# Editing a minibinder against a DUF6292 domain-containing protein from Pseudonocardiaceae

Target sequence: MRPLALALQSYVHAVADAVGVPHDATMCEVTDTATAYLALSRRHPERPEQDLMLLWSEGQGWSVAVETAPTATPVLIARLGGDPVPPPHTVARFVTDAIAHPGARRLVALPRPVDRPGLIERMERCSSPR

Starting binder sequence: MKKPFVVIIKEKGSDEILRVFRQKTKEEALRGIKEAVETIPPDLLLLIILAKPGAPPDSNIKGIYLRPDGESELSPELREVLQ

Structure prediction before any mutation:
Amino acid sequence: MRPLALALQSYVHAVADAVGVPHDATMCEVTDTATAYLALSRRHPERPEQDLMLLWSEGQGWSVAVETAPTATPVLIARLGGDPVPPPHTVARFVTDAIAHPGARRLVALPRPVDRPGLIERMERCSSPR
Amino acid sequence: MKKPFVVIIKEKGSDEILRVFRQKTKEEALRGIKEAVETIPPDLLLLIILAKPGAPPDSNIKGIYLRPDGESELSPELREVLQ
């Protein structure tokens, strides 16, 4: 297993614990890019029939999005910005704020660039090894 | 209702997610992939991932899809739907 894939999975599970998502509702994939997905069990307050999801990518960091049809681009409601690998409690607060204040100006912030060794280091420091 | 299959479609070499959706069955997810790809510009080189969250990472169905004439690196399930 690739080192980034292991670190990302552990980190995403720590984030899942903080946001109240079971580990079996998370997904990670590492190819030439790295991506993660968490199924939030919450609804958009302005679109109550649509589920929310939490997305991560190594170049864009954390985002909250609304699940859309297969033929549609994801609809982002917020982007965290800043540190691409913040502490899990920071991600949990971000999700809570995004749901409580939909339509805030959170879509313009991009995370600082971090190379893969730096991502692994930060992910391992945030994880809860067993 | 539970939709345990997740599809992510990205441009290869990019962090930009082009499509992300859930479906109740693998067959519906594969059909959704075909529909999604038909709406994406054909000159983009795609990385397609179909996963059941919580399953082992090596169980993900994935492929690199090159259109219109290229031979792609597709798992059998993706090849059958896209070709």
């Amino acid at each position: 297993m690739r080192p980034l894939a292991l670190a990302l999975q552990s980190y995403v599970h720590a984030v899942a614990d903080a946001v109240g998502v079971p580990h079996d509702a998370t997904m990670c994939e590492v190819t030439d890019t790295a991506t993660a997905y968490l199924a939030l069990s919450r609804r958009h307050p302005e679109r109550p029939e649509q589920d929310l999801m939490l997305l991560w990518s190594e170049g864009q960091g954390w985002s909250v999005a609304v699940e859309t049809a297969p033929t549609a681009t994801p609809v982002l409601i917020a982007r965290l910005g800043g540190d691409p690998v913040p502490p899990p409690h920071t991600v949990a607060r971000f999700v809570t704020d995004a749901i409580a204040h939909p339509g805030a100006r959170r879509l313009v912030a991009l995370p600082r660039p971090v190379d893969r060794p730096g991502l692994i280091e930060r992910m391992e420091r945030c994880s809860s090894p067993r | 209702m539970k939709k345990p299959f997740v599809v992510i479609i990205k441009e290869k070499g990019s962090d930009e997610i082009l499509r992300v959706f859930r479906q109740k069955t693998k067959e519906e997810a594969l059909r959704g992939i075909k529909e999604a790809v038909e709406t994406i510009p054909p000159d983009l080189l795609l990385l397609i991932i179909l996963a059941k969250p919580g399953a082992p990472p090596d169980s993900n169905i994935k492929g690199i899809y090159l259109r219109p004439d290229g031979e792609s690196e597709l798992s059998p399930e993706l090849r059958e739907v896209l070709q």

All structures and binding outcomes here are computed predictions, with nothing measured.

## Trial 1: lysine 12 to leucine, alanine 51 to leucine

These edits yield a binder predicted to grip the target less firmly than the starting design, which remains the current lead. The binder's Lys12, in a loop, forms a salt bridge with target Asp32, whereas leucine has no charge and only grazes it. On the binder's third strand, Leu51 rests against target Met27 just as alanine does. The lost charge pair is a plausible cause, though neither edit is tested alone.

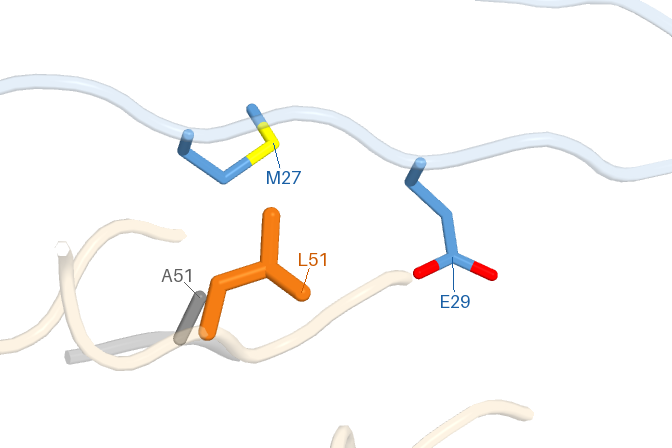
Alanine 51 to leucine near target Met27 and Glu29, with the old side chain gray, the new one orange and target residues blue. Here and below, any dashes link polar atoms that lie close in one sampled model; the text counts only contacts that most of the models share.

## Trial 2: valine 20 to alanine

Under this edit, the interface is predicted to become neither stronger nor weaker, so the current lead stays. Val20, on the binder's second strand, sits against target Tyr37, Met53, Leu55 and Pro74. Of this largely hydrophobic patch, alanine reaches only Met53. A new hydrogen bond from binder Arg19 to target Thr73 may offset some of the lost packing.

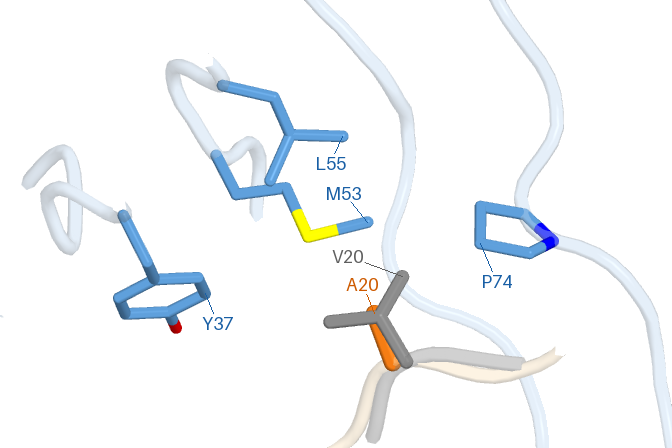
Valine 20 to alanine beside target Tyr37, Met53, Leu55 and Pro74.

## Trial 3: valine 20 to alanine, phenylalanine 21 to tryptophan

The computed verdict on this pair is affinity-neutral, and neither edit is kept. Binder Ala20 again touches only target Met53. Next along the strand, tryptophan preserves phenylalanine's contact with target Pro70 and extends to Glu67. Since alanine alone also changes little, the larger ring seems to be tolerated without adding much.

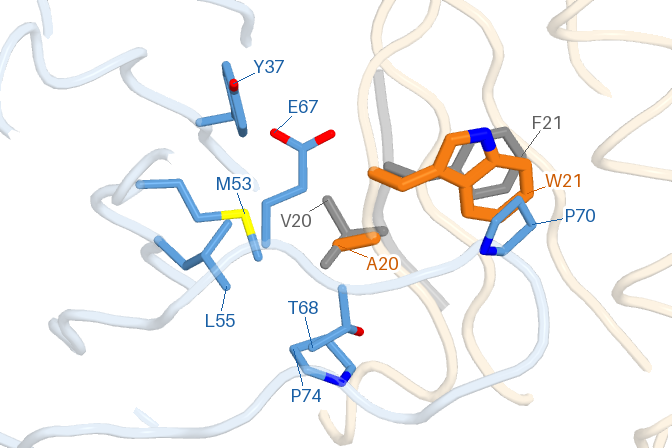
Valine 20 to alanine and phenylalanine 21 to tryptophan, with target residues including Met53, Glu67 and Pro70.

## Trial 4: valine 20 to leucine

Leucine here gives a binder expected to hold the target about as firmly as the current lead, which stands. It keeps valine's contacts with target Met53, Leu55 and Pro74, but both it and binder Arg22 lose touch with target Tyr37. With smaller and larger side chains faring alike, this patch appears forgiving about size.

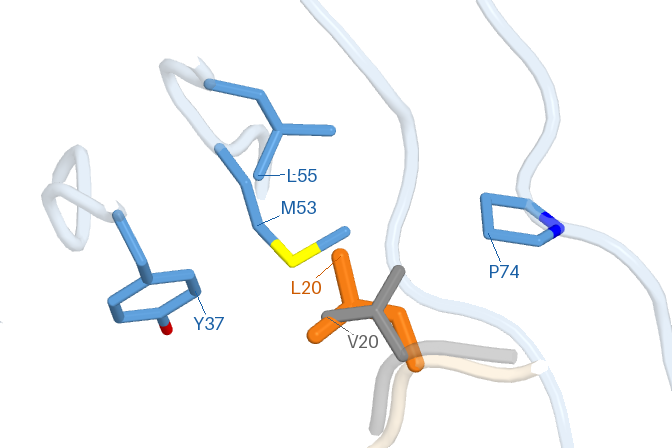
Valine 20 to leucine against target Tyr37, Met53, Leu55 and Pro74.

## Trial 5: aspartate 15 to serine

With serine, the modelled interface stays about as strong, and the edit is dropped. The binder's Asp15 lies in a loop against target Ser57, Glu58 and Gly59, hydrogen bonding to the Gly59 backbone but placing its negative charge near Glu58. Serine removes that repulsion, touches Gly59 and makes a backbone hydrogen bond to Ser57. Relieving the like-charge pairing is apparently not enough by itself.

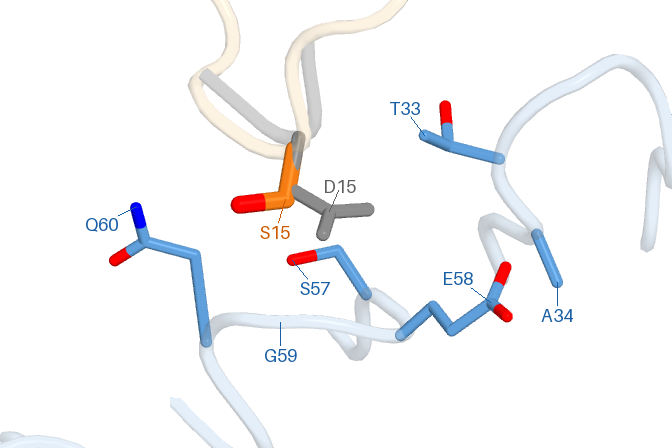
Aspartate 15 to serine near target Thr33, Ser57, Glu58 and Gly59.

## Trial 6: proline 53 to phenylalanine

This edit is predicted to be affinity-enhancing, and it becomes part of the current lead. Pro53, in the loop after the binder's third strand, touches target Ala25, Thr26 and Met27. Phenylalanine keeps those and also reaches Asp24, Tyr37 and Ala39. A longer hydrophobic side chain probably buries more of this surface, enough to outweigh losses such as the backbone hydrogen bond between binder Gly54 and target Thr26.

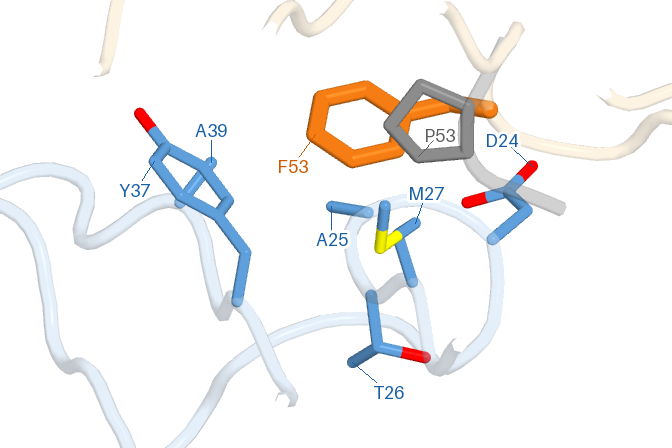
Proline 53 to phenylalanine among target Asp24, Ala25, Thr26, Met27, Tyr37 and Ala39.

## Trial 7: aspartate 15 to tyrosine, leucine 47 to glutamine

Together these yield a binder predicted to grip more firmly than the current lead, so both are carried forward. Tyrosine gives up aspartate's hydrogen bonds to target Ser57, Gly59 and Gln60, and lies across Thr33, Glu58, Gly59 and Gln60. Gln47, on the binder's third strand, meets target Thr31 as leucine does. Binder Lys10 also gains a salt bridge to target Asp32 while losing its hydrogen bond to Thr35.

A broad, uncharged ring may suit these target loops, and glutamine is a reasonable neighbour for polar threonine, but the credit belongs to the pair.

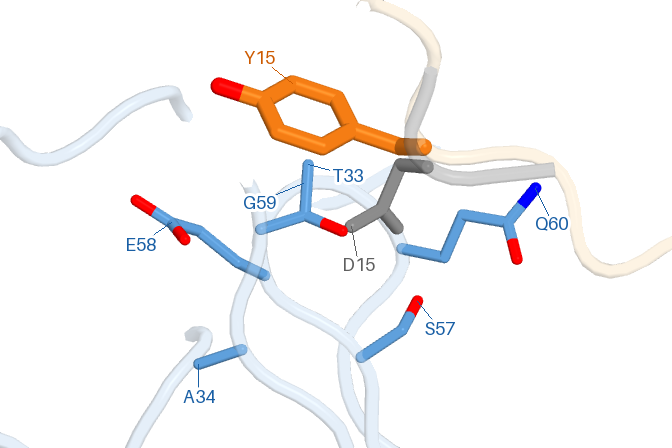
Aspartate 15 to tyrosine beside target Thr33, Ser57, Glu58, Gly59 and Gln60.

## Trial 8: leucine 18 to methionine, proline 57 to glycine

Under these edits, predicted interface strength hardly moves, and neither is retained. Position 18 on the binder's second strand only brushes target Ala72, Thr73 and Pro74 with either side chain. The binder's loop residue Pro57 skims target Gln9 and Glu29, and glycine skims only Glu29. Both positions seem too peripheral for these swaps to matter.

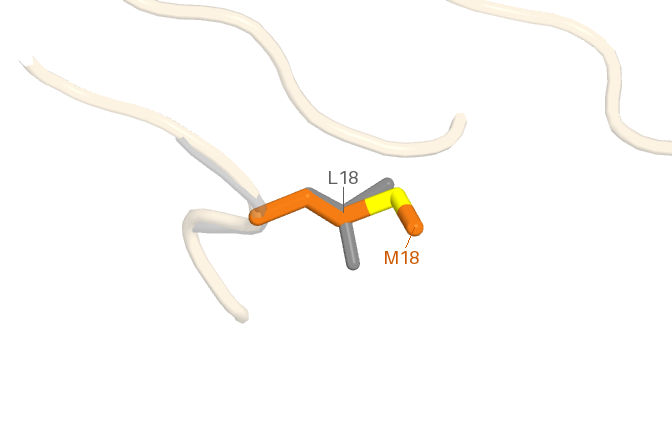
Leucine 18 to methionine, with no target residue near enough to be drawn.

## Trial 9: arginine 22 to methionine, phenylalanine 53 to leucine

The pair comes out affinity-neutral in the prediction, leaving the current lead unchanged. Arg22, on the binder's second strand, forms salt bridges with target Asp51 and Glu67 and a hydrogen bond with Tyr37. Methionine keeps only the packing against Tyr37.

Binder Leu53 covers target Ala25, Thr26, Met27 and Tyr37 but misses Asp24 and Ala39, while neighbouring Gly54 gains backbone hydrogen bonds to target Asp24 and Thr26. A loss at one site could be masking a gain at the other.

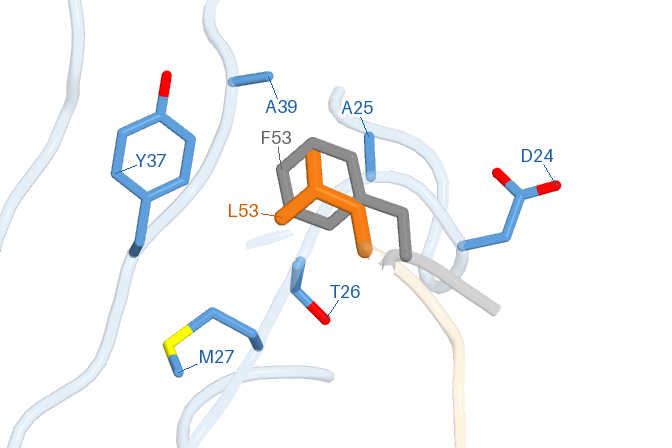
Phenylalanine 53 to leucine beside target Asp24, Ala25, Thr26, Met27, Tyr37 and Ala39.

## Trial 10: isoleucine 17 to alanine

The alanine variant is expected to grip just about as firmly as the current lead and is not adopted. Binder Ile17 sits in a loop and makes only glancing contact with target Pro74, as does alanine. There is probably little packing here to lose.

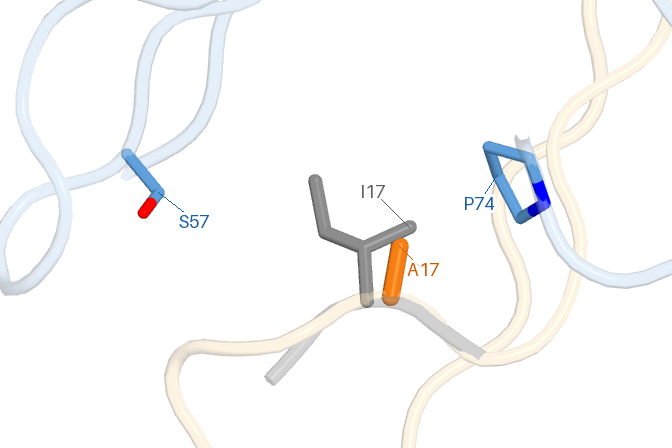
Isoleucine 17 to alanine near target Ser57 and Pro74.

## Trial 11: tyrosine 15 to leucine, isoleucine 49 to histidine

With these edits, the interface is predicted to weaken, so both are discarded. Where binder Tyr15 spans target Thr33, Glu58, Gly59 and Gln60, leucine touches only Gly59. On the binder's third strand, His49 keeps isoleucine's contact with target Glu29, adds a hydrogen bond to it and reaches Met27.

Elsewhere, binder Lys10 switches its salt bridge from target Asp32 to Glu29, and binder Phe53 loses target Met27. Reduced coverage at position 15 could explain the decline, but so could rearrangement around the histidine.

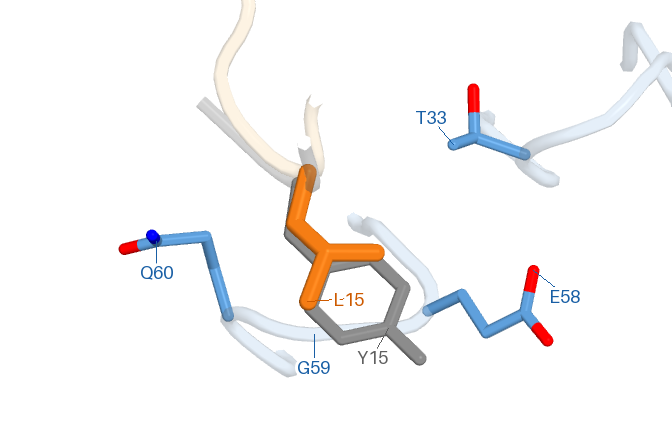
Tyrosine 15 to leucine beside target Thr33, Glu58, Gly59 and Gln60.

## Trial 12: lysine 10 to histidine, alanine 36 to methionine

The prediction marks this pair as strongly affinity-reducing, and the current lead stays. Lys10, on the binder's first strand, hydrogen bonds to target Thr31 and Thr33, pairs with Asp32 and lies against Thr35. Histidine, shorter and mostly uncharged, merely rests on Thr33. Binder Gly13 also loses its backbone hydrogen bond to target Asp32.

In the binder's helix, Met36 presses against target Pro70 and Thr71, which alanine scarcely reaches. The disrupted polar network looks the likelier culprit, although methionine's bulk may contribute.

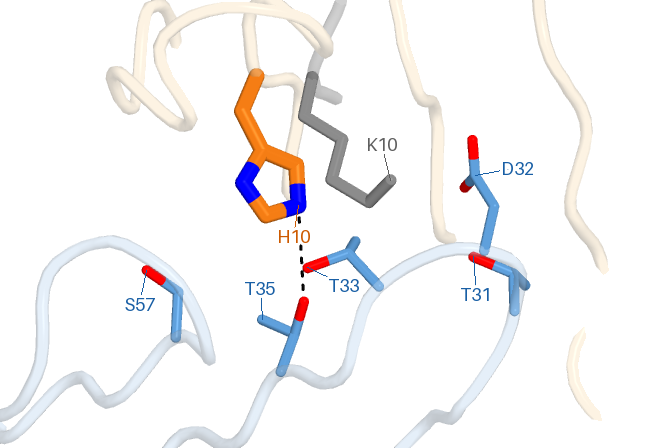
Lysine 10 to histidine near target Thr31, Asp32, Thr33 and Thr35.

## Trial 13: lysine 10 to arginine, phenylalanine 21 to methionine

These edits produce a binder predicted to hold on less firmly than the current lead, and neither is kept. Binder Arg10 retains the positive charge and hydrogen bonds to target Thr33 and Thr35, yet loses lysine's links to Thr31 and Asp32. Binder Met21 contacts target Pro70 as phenylalanine does. Lysine's shape may matter as well as its charge, though the second edit prevents a firm conclusion.

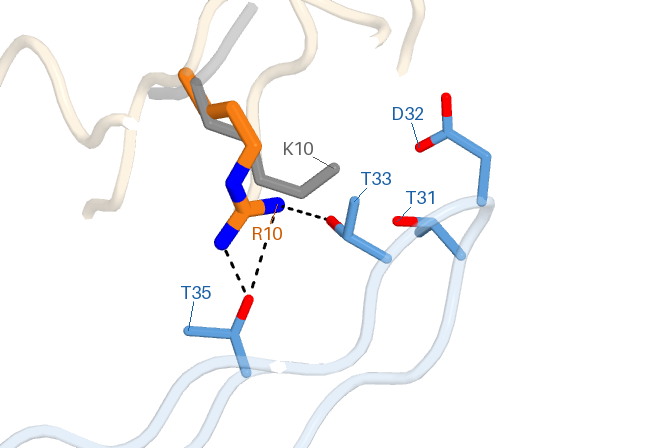
Lysine 10 to arginine near target Thr31, Asp32, Thr33 and Thr35.

## Trial 14: phenylalanine 53 to tryptophan

Under this edit, the modelled interface becomes weaker, so the current lead keeps phenylalanine. Tryptophan still meets target Ala25, Tyr37 and Ala39 but loses Asp24, Thr26 and Met27. Binder Val6 also comes away from target Met27. The double ring is probably too bulky to settle here, and regaining the backbone hydrogen bond from binder Gly54 to target Thr26 does not compensate.

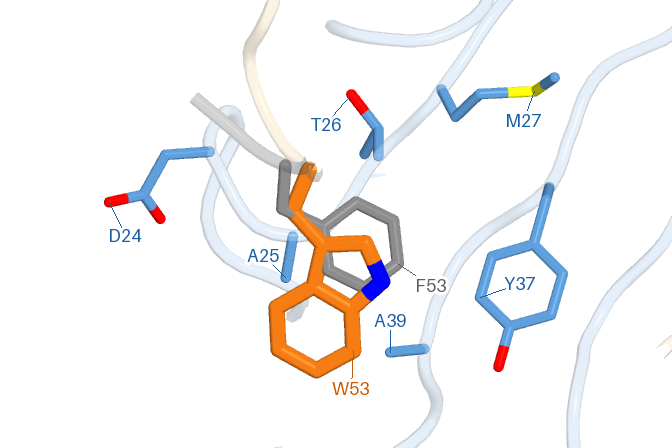
Phenylalanine 53 to tryptophan among target Asp24, Ala25, Thr26, Met27, Tyr37 and Ala39.

## Trial 15: phenylalanine 21 to valine

Valine is computed to be affinity-neutral and is not carried forward. Like phenylalanine, it sits against target Pro70, so that contact seems not to need a ring. Binder Arg22 loses its salt bridges to target Asp51 and Glu67, while binder Tyr15 and Leu18 gain backbone hydrogen bonds to target Ser57 and Thr73, respectively. This tolerance adds to the suspicion that the lysine edit drives the decline in trial 13.

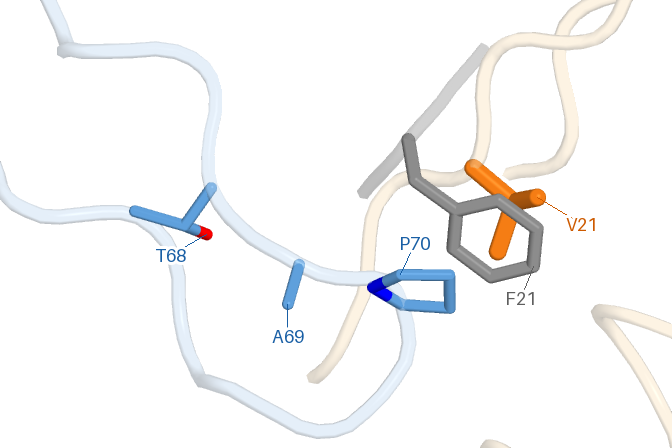
Phenylalanine 21 to valine beside target Thr68, Ala69 and Pro70.

## Trial 16: phenylalanine 53 to leucine, asparagine 60 to methionine

This combination yields a predicted grip about equal to that of the current lead, which remains in place. Binder Leu53 touches target Ala25, Thr26 and Tyr37, giving up Asp24, Met27 and Ala39. The binder's loop residue Asn60 hydrogen bonds to target Glu29 and the Cys28 backbone, and methionine trades those bonds for packing against Met27 and Glu29. The salt bridge between binder Lys10 and target Asp32 also disappears, so that bridge alone is unlikely to decide the outcome.

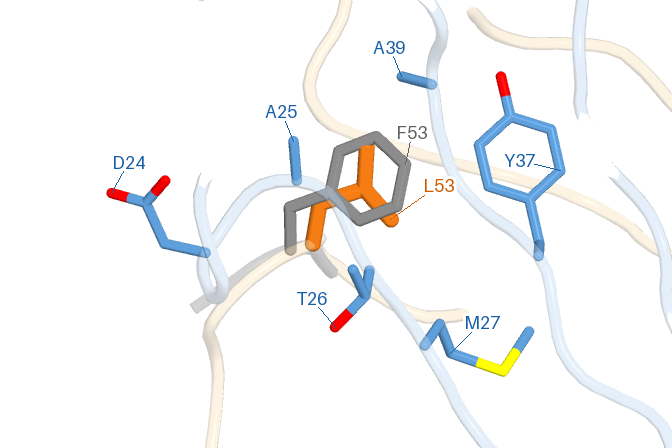
Phenylalanine 53 to leucine near target Ala25, Thr26, Met27 and Tyr37.

## Trial 17: phenylalanine 53 to leucine, serine 59 to threonine

Under these edits, the interface is predicted to become stronger, and both enter the current lead. Binder Leu53 gives up target Asp24 and Ala39 but holds Ala25, Thr26, Met27 and Tyr37, and binder Gly54 regains its backbone hydrogen bond to target Thr26. The binder's loop position 59 has no lasting target contact as either serine or threonine.

Leucine may cover the hydrophobic patch while letting the backbones meet. However, it is never tested alone, and its other pairings are neutral, so an indirect contribution from threonine remains possible.

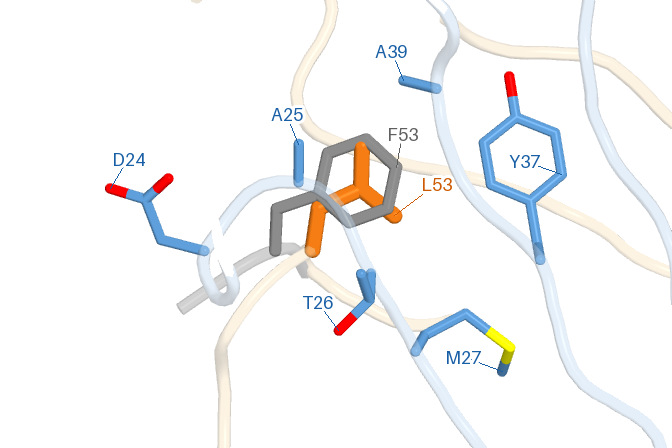
Phenylalanine 53 to leucine against target Ala25, Thr26, Met27 and Tyr37.

## The resulting design

The best design overall comes from trial 17. It carries aspartate 15 to tyrosine, leucine 47 to glutamine, proline 53 to leucine and serine 59 to threonine. Its predicted binding is far better than the starting design's, and its interface is modelled with confidence.

Final binder sequence: MKKPFVVIIKEKGSYEILRVFRQKTKEEALRGIKEAVETIPPDLLLQIILAKLGAPPDTNIKGIYLRPDGESELSPELREVLQ

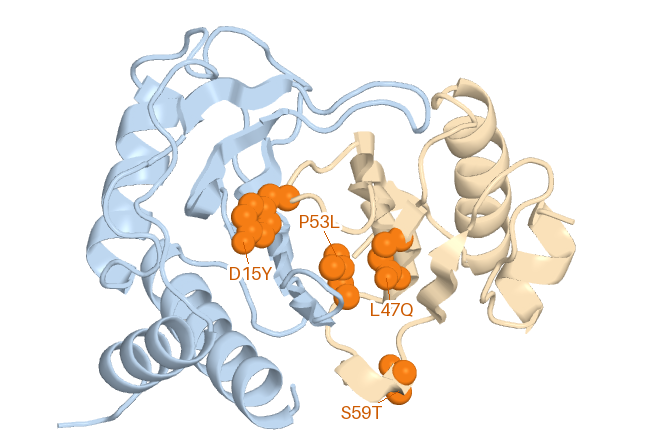
The whole final complex, with the target pale blue, the binder pale orange and side chains that differ from the start as orange spheres.

## What this target wants from a binder

The predictions favor a hydrophobic side chain of leucine or phenylalanine size at binder position 53, covering target Ala25, Thr26, Met27 and Tyr37. Proline appears to reach too little of this surface, and tryptophan appears too large.

At the target's Thr31 to Thr33 loop, they favor keeping binder Lys10 and Lys12, near acidic Asp32. Every variant replacing either lysine fares worse, though each includes another edit. They also favor binder Tyr15 spread over target Thr33 and Glu58 to Gln60, in combination with binder Gln47 against target Thr31. Simply removing the charge at position 15 brings no predicted gain.

Binder positions 20 and 21 supply hydrophobic contact around target Met53 and Pro70 and accept a range of sizes. Binder Arg22 pairs with target Glu67, and binder Asn60 and Lys62 give target Glu29 polar partners, although the arginine and asparagine can each be replaced at no net predicted cost alongside Leu53. The edits tried at the binder's peripheral positions 17, 18 and 57 offer little, so the predictions favor fitting position 53 closely while preserving the contacts around the target's Asp32 loop.